The binder covers a largely helical surface of its target, a MafI family immunity protein from Gammaproteobacteria, where hydrophobic side chains lie among many acidic ones. Nothing here is measured: every structure and every effect on binding is a prediction.

Target sequence: MGNDLAAIEGSLTLLLSLLSSALSWSEAQEVRDFVDVGEYGLALETLVDIVTEEEKSISAEALRLIIELADSMRC

Starting minibinder: MSRRELVEELIRRYRSLSPEEKLKPGLEGARILKELARRVLEENGIEPTPKLVRAVLREAFKEQGPSPRGREWVEARKAALRA

A model of the two together, with the target as the first chain:
């Protein structure tokens, strides 16, 4: 139980690192604010919303991690 | 209605959710919260753009602290850091 949540937090942190050049500091902080209160679904959706709205270019690695995170949050 | 008043209304409606709704994890929980925020904005005549929905939710959680499901995670992380 706690190990799964730590993995999700770690993956979100990695994802923010992968997107560090694409996200502004404030955009990354929006995502981090939700992580800090344990709202990982909102964090991921916020990230996807920003990427989509701002037409950010993201790597295949970042996209793969987004998909993996979305799958893991169904549990 | 002011931004602060919108956030206060959102917090009140969140607290009125059933325990089941408050504990919905992951993306389903996120959808419940976003829909709640959209309704607060719409009922007050404000277009619920994605940016505004995110902003009021962020402000609500900053004010009230983690949700019950987020509280479980925050407490587990604190325990892990102490070990």
């Amino acid at each position: 139980m706690g190990n799964d949540l730590a993995a999700i937090e770690g993956s979100l942190t990695l994802l923010l690192s992968l997107l560090s050049s694409a996200l502004s500091w404030s955009e990354a902080q929006e995502v981090r604010d939700f992580v800090d209160v344990g709202e990982y679904g909102l964090a991921l959706e916020t990230l996807v919303d920003i990427v989509t709205e701002e037409e950010k270019s993201i790597s295949a690695e970042a996209l793969r991690l987004i998909i993996e995170l979305a799958d893991s949050m169904r549990c | 209605m002011s931004r602060r008043e919108l956030v206060e209304e959102l917090i009140r409606r969140y607290r009125s959710l059933s325990p089941e709704e408050k504990l919905k994890p992951g993306l389903e929980g996120a959808r419940i919260l976003k829909e709640l925020a959209r309704r607060v904005l719409e009922e007050n005549g404000i277009e619920p753009t994605p940016k505004l929905v995110r902003a009021v939710l962020r402000e609500a959680f900053k004010e009230q602290g983690p949700s019950p499901r987020g509280r479980e995670w925050v407490e587990a992380r604190k325990a892990a850091l102490r070990a």

Target F34, V37 and L42 form a hydrophobic patch, bordered by target E30, D33, E39, E45, D49 and E53. All substitutions are in the binder. Each mutant is made from and compared with the working design, the best one so far.

## Mutant 1

Problem: Is predicted binding lower or higher after A30V, L33F and F61Y?

Solution: Much lower, so the starting design stays. Binder A30 and L33, in helix 3, rest against target L42, while binder F61, in helix 4, covers target V37 and E39. The mutant has no reliable pose. Enlarging all three side chains may crowd the interface.

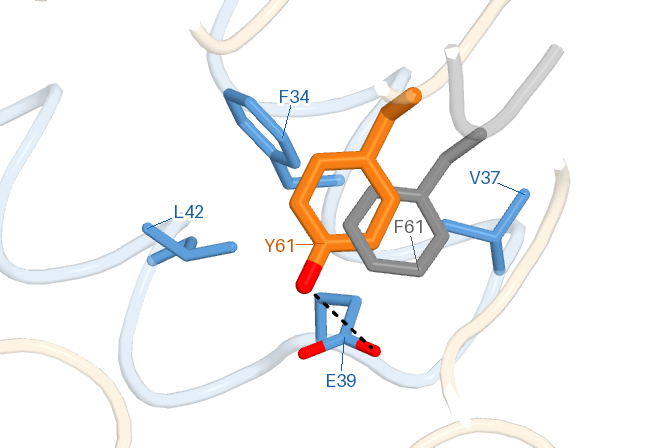
F61Y beside target F34, V37, E39 and L42, with the old side chain gray, the new one orange and target residues blue. Only one of the repeated predictions is pictured each time, with dashes for its possible hydrogen bonds; the text follows the consensus of the predictions, so the two can differ.

## Mutant 2

Problem: Does the E63V, S67G mutant lose predicted affinity?

Solution: No, it gains, and becomes the working design. Binder position 63, in helix 4, has no lasting target contact before or after. In the following loop, S67G removes a hydrogen bond to target E39. These contacts do not explain the gain, though shedding a negative charge may suit an acidic target.

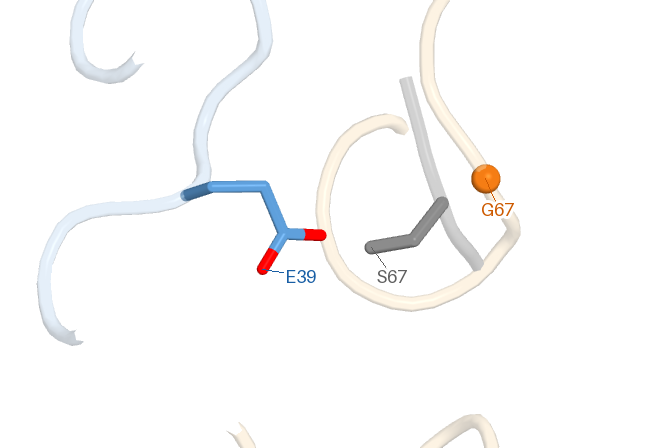
S67G beside target E39.

## Mutant 3

Problem: If we introduce K22R, G70R and A76R, should we expect improvement?

Solution: No, expect no meaningful change, and none is kept. Binder R70, in helix 5, gains a hydrogen bond to the backbone of target G38 and a salt bridge to target E39. Binder R69 loses its own bridge to that glutamate, perhaps cancelling the benefit. The other new arginines make no steady contact.

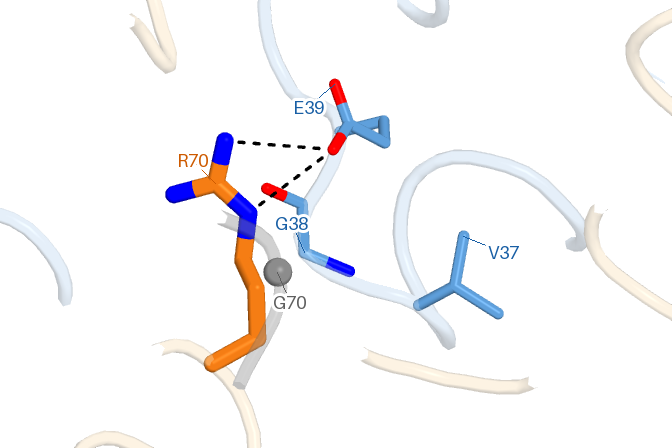
G70R beside target V37, G38 and E39.

## Mutant 4

Problem: Is computed binding lower or higher after L27A, R31N and R54D?

Solution: Far lower, with no dependable pose, and the mutant is dropped. Binder L27, in helix 3, lies against target G41, E45, A70 and M73, whereas binder R31 only grazes target E45. Binder R54, in helix 4, pairs with target E30 and E53. Alanine probably leaves a gap, and aspartate would face like charges.

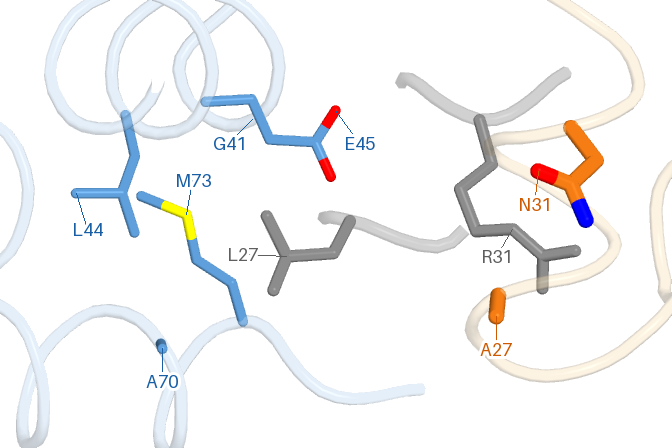
L27A and R31N, overlaid on the earlier pose, near target G41, E45, A70 and M73.

## Mutant 5

Problem: Does the R54Y, L57M, W73Y mutant lose modelled affinity?

Solution: Yes, so the working design stands. Binder Y54 packs against the target and hydrogen-bonds to its D49, but gives up the salt bridges to target E30 and E53. Binder M57 adds contact with target L42, and binder Y73, in helix 5, trades target I8 for G38. Binder K34 also loses its bridge to target D49, and binder L33 leaves target L42. The lost charge pairing may outweigh the new packing.

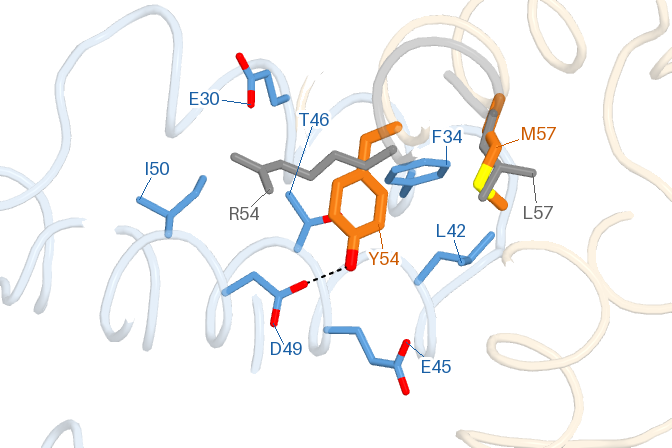
R54Y and L57M among target E30, F34, L42 and D49.

## Mutant 6

Problem: Should we expect L57I and G70L to improve the binder?

Solution: No, expect a steep decline, and neither is kept. Binder L57, in helix 4, sits on target F34, and binder G70 skims target V37, G38 and E39. No trustworthy pose emerges, leaving the cause unclear. Position 70 accommodates arginine in mutant 3, so bulk there is not a sufficient explanation.

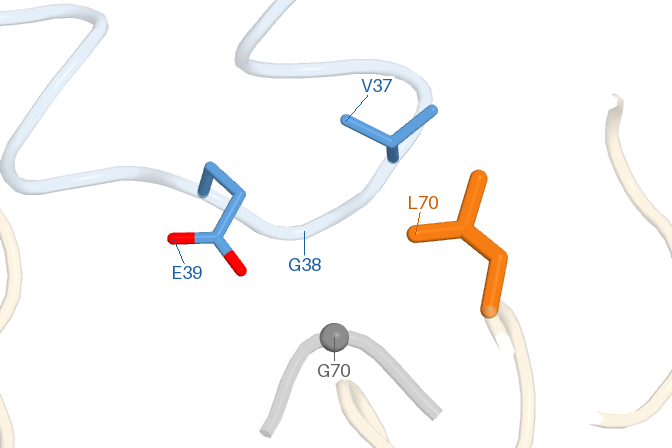
G70L, overlaid on the earlier pose, near target V37, G38 and E39.

## Mutant 7

Problem: Do A30P and F61Y lower or raise predicted binding?

Solution: They lower it and are discarded. Binder P30 still meets target G41 and L42, and binder Y61 keeps its packing while adding a hydrogen bond to target E39. However, binder L27 loses touch with target A70. Proline may distort helix 3, although the tyrosine could also be responsible.

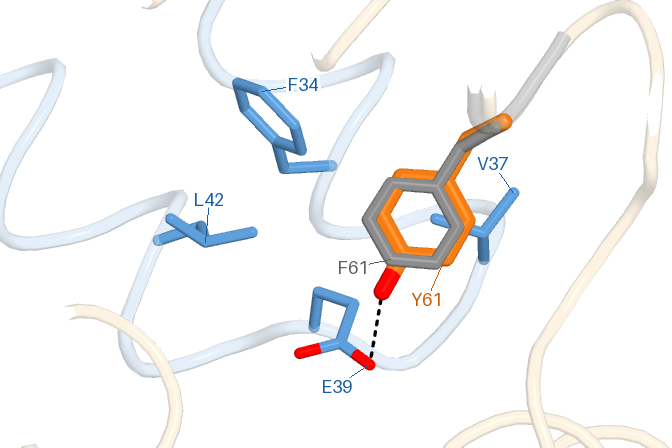
F61Y beside target F34, V37, E39 and L42.

## Mutant 8

Problem: Does the R54N, A76F, R77Y mutant lose computed affinity?

Solution: Yes, a great deal, and it is set aside. Binder N54 hydrogen-bonds to target D49 in place of the salt bridges to target E30 and E53. In helix 5, binder F76 reaches target G2, while R77Y removes the bridge to target E9. Neutral side chains seem poor replacements for these paired arginines.

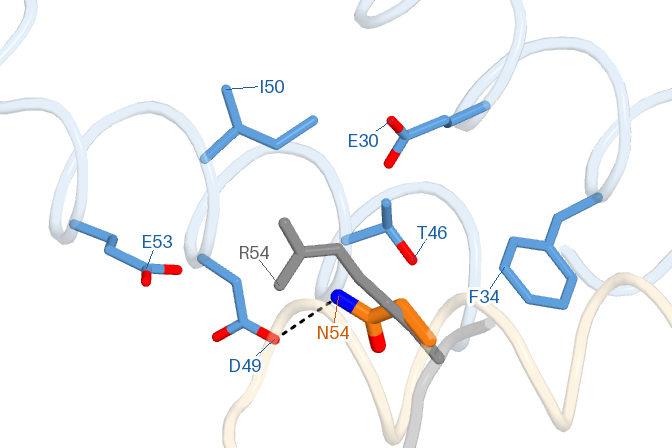
R54N among target E30, T46, D49 and E53.

## Mutant 9

Problem: If we introduce P19E, P66E and G70R, should we expect improvement?

Solution: Yes, a large improvement is expected, and this becomes the working design. Binder position 19, in helix 2, has no steady contact either way, P66E removes loop packing on target V37, and binder R70 only brushes target D36 and V37.

The binder shifts, however. The backbone of its P25 now hydrogen-bonds to the backbone of target Y40 and G41, and its L27 reaches target R74. Binder R69 and R77 lose their bridges to target E39 and E9, respectively. The new backbone pairing plausibly drives the gain, but no single substitution can be credited.

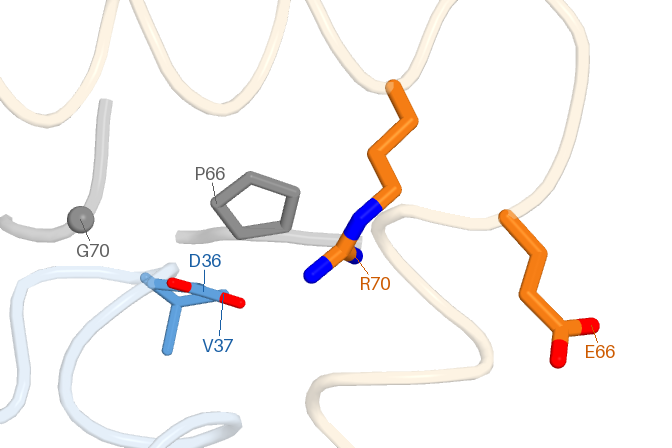
G70R and P66E near target D36 and V37, with the old binder overlaid on the new pose.

## Mutant 10

Problem: Is modelled binding lower or higher after P25A and R58K?

Solution: Much lower, so neither is retained. Binder A25 keeps the backbone bond to target G41 but loses that to Y40. Binder K58, in helix 4, lacks arginine's salt bridge to target D33, and binder L27 slips off target G41 and R74. Proline may hold its loop in shape for pairing, and lysine may lack the necessary reach.

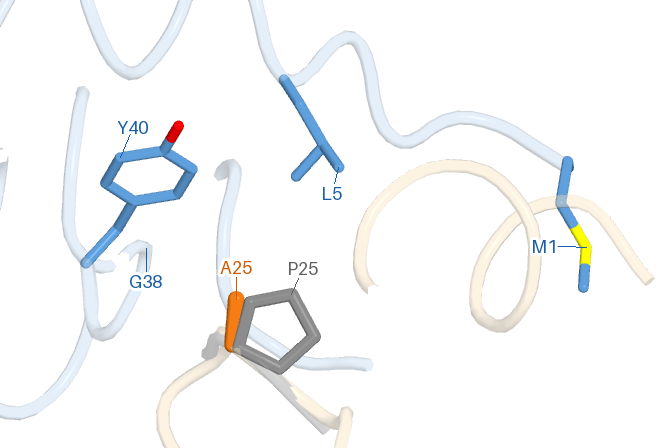
P25A near target M1, L5, G38 and Y40.

## Mutant 11

Problem: Does the R54E, F61R mutant lose predicted affinity?

Solution: Yes, heavily, and it is dropped without yielding a credible pose. Binder R54 bridges to target E30, D49 and E53, which would probably repel glutamate. F61R also removes the ring covering target V37, so both substitutions may contribute.

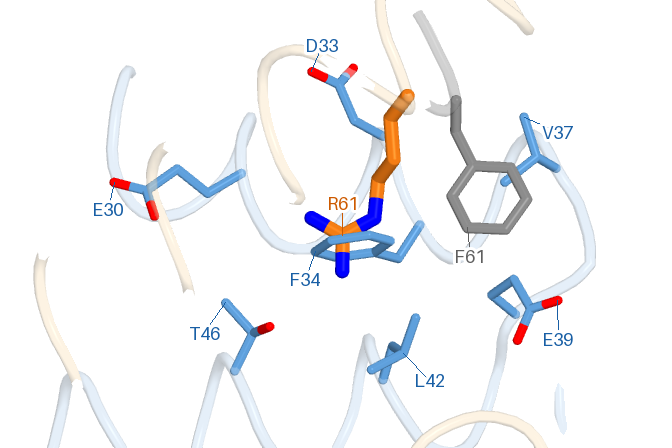
F61R, overlaid on the earlier pose, near target F34, V37, E39 and L42.

## Mutant 12

Problem: Should we expect G26E, L27F and R58I to improve the binder?

Solution: No, expect a large decline, and the working design stays. The pose shifts, and binder E26, in a loop, lies near the like charge of target E39. Binder P25 loses its backbone bonds to target Y40 and G41, binder F27 lacks the one to target M73, and binder I58 cannot form a salt bridge with target D33. Added packing on target F34 apparently fails to compensate.

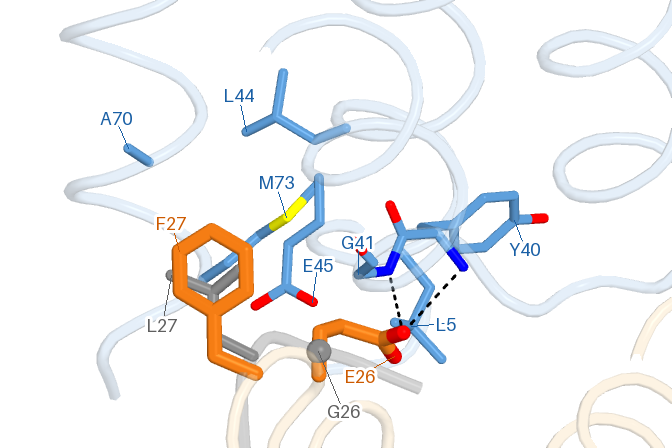
L27F and G26E among target Y40, G41, L44 and M73.

## Mutant 13

Problem: Do L27F and F61W lower or raise computed binding?

Solution: They lower it and are not kept. Both larger side chains retain the old contacts, with binder F27 adding target L44 and binder W61 adding target F34. Yet binder E28 leaves target C75, and binder K34 loses its packing on target E45 and bridge to D49. The extra bulk may unseat these neighbours.

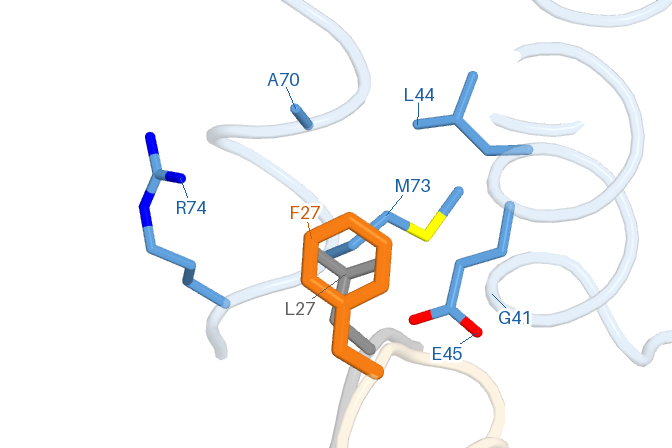
L27F among target G41, L44, E45, A70, M73 and R74.

## Mutant 14

Problem: Does the K24N, L81E mutant lose modelled affinity?

Solution: No, it is essentially preserved, and the working design is unchanged. Binder loop position 24 stays at the fringe of the interface. In helix 5, L81E exchanges packing on target G38 for N3, D4 and L5, with a hydrogen bond to the L5 backbone. Repulsion from target D4 and contacts lost elsewhere may offset the gains.

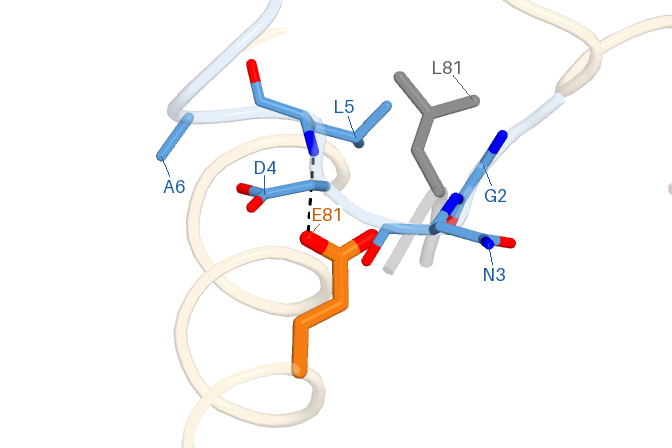
L81E near target N3, D4 and L5, with the old binder overlaid on the new pose.

## Mutant 15

Problem: If we introduce A30L, L33S and F61M, should we expect improvement?

Solution: No, expect a sharp decline, and the mutant is discarded. It cannot be placed reliably, so the reasons are inferred. Leucine may overfill the space binder A30 occupies against target G41 and L42, serine would give up hydrophobic contact with target L42, and methionine offers no flat ring to target V37.

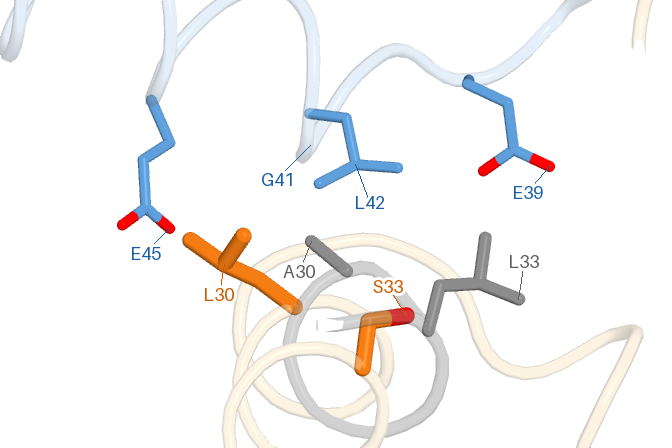
A30L and L33S beside target E39, G41, L42 and E45.

## Mutant 16

Problem: Is predicted binding lower or higher after R3L, L27A and E28F?

Solution: Far lower, with no convincing pose, and none is kept. Binder R3, in helix 1, has no steady contact, and binder E28 touches target C75. Binder L27 spans target G41, E45, A70, M73 and R74. Its truncation, shared with mutant 4, is the likeliest cause, though it is never tested alone.

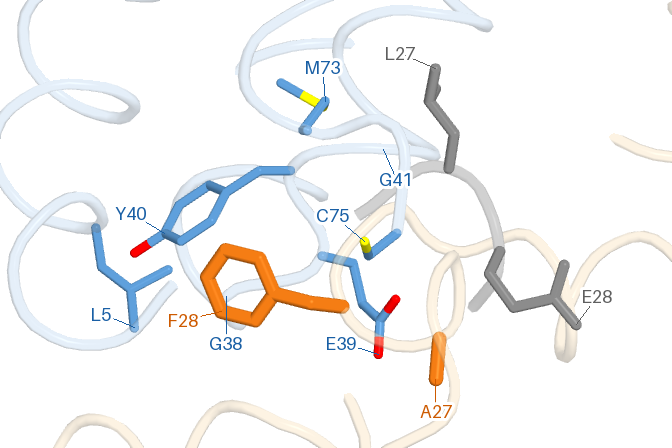
L27A and E28F, overlaid on the earlier pose, near target Y40, G41, M73 and C75.

## What the target wants

The best design is mutant 9, which carries P19E, E63V, P66E, S67G and G70R and is predicted to bind far better than the start.

Final sequence: MSRRELVEELIRRYRSLSEEEKLKPGLEGARILKELARRVLEENGIEPTPKLVRAVLREAFKVQGEGPRRREWVEARKAALRA

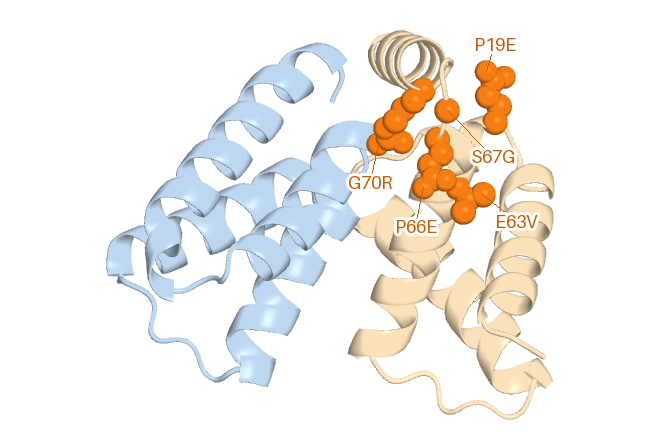
The final complex, with the target pale blue, the binder pale orange and side chains that differ from the start as orange spheres.

The predictions favor a closely fitted hydrophobic centre: binder L27 against target A70 and M73, small A30 against target G41 and L42, L33 and L57 on target L42, and F61 over target V37. Beside it, they favor binder P25 pairing backbone to backbone with target Y40 and G41. Around it, they favor long, positive side chains: binder K34 for target E45 and D49, binder R54 for target E30, D49 and E53, and binder R58 for target D33.

Because the substitutions come in groups, the lesson at each position is an inference. Still, the predictions argue against shrinking or enlarging the central side chains, putting proline at binder position 30, or replacing binder R54 and R58, even with lysine at 58. Both predicted gains come from substitutions outside that centre, with the central residues left intact.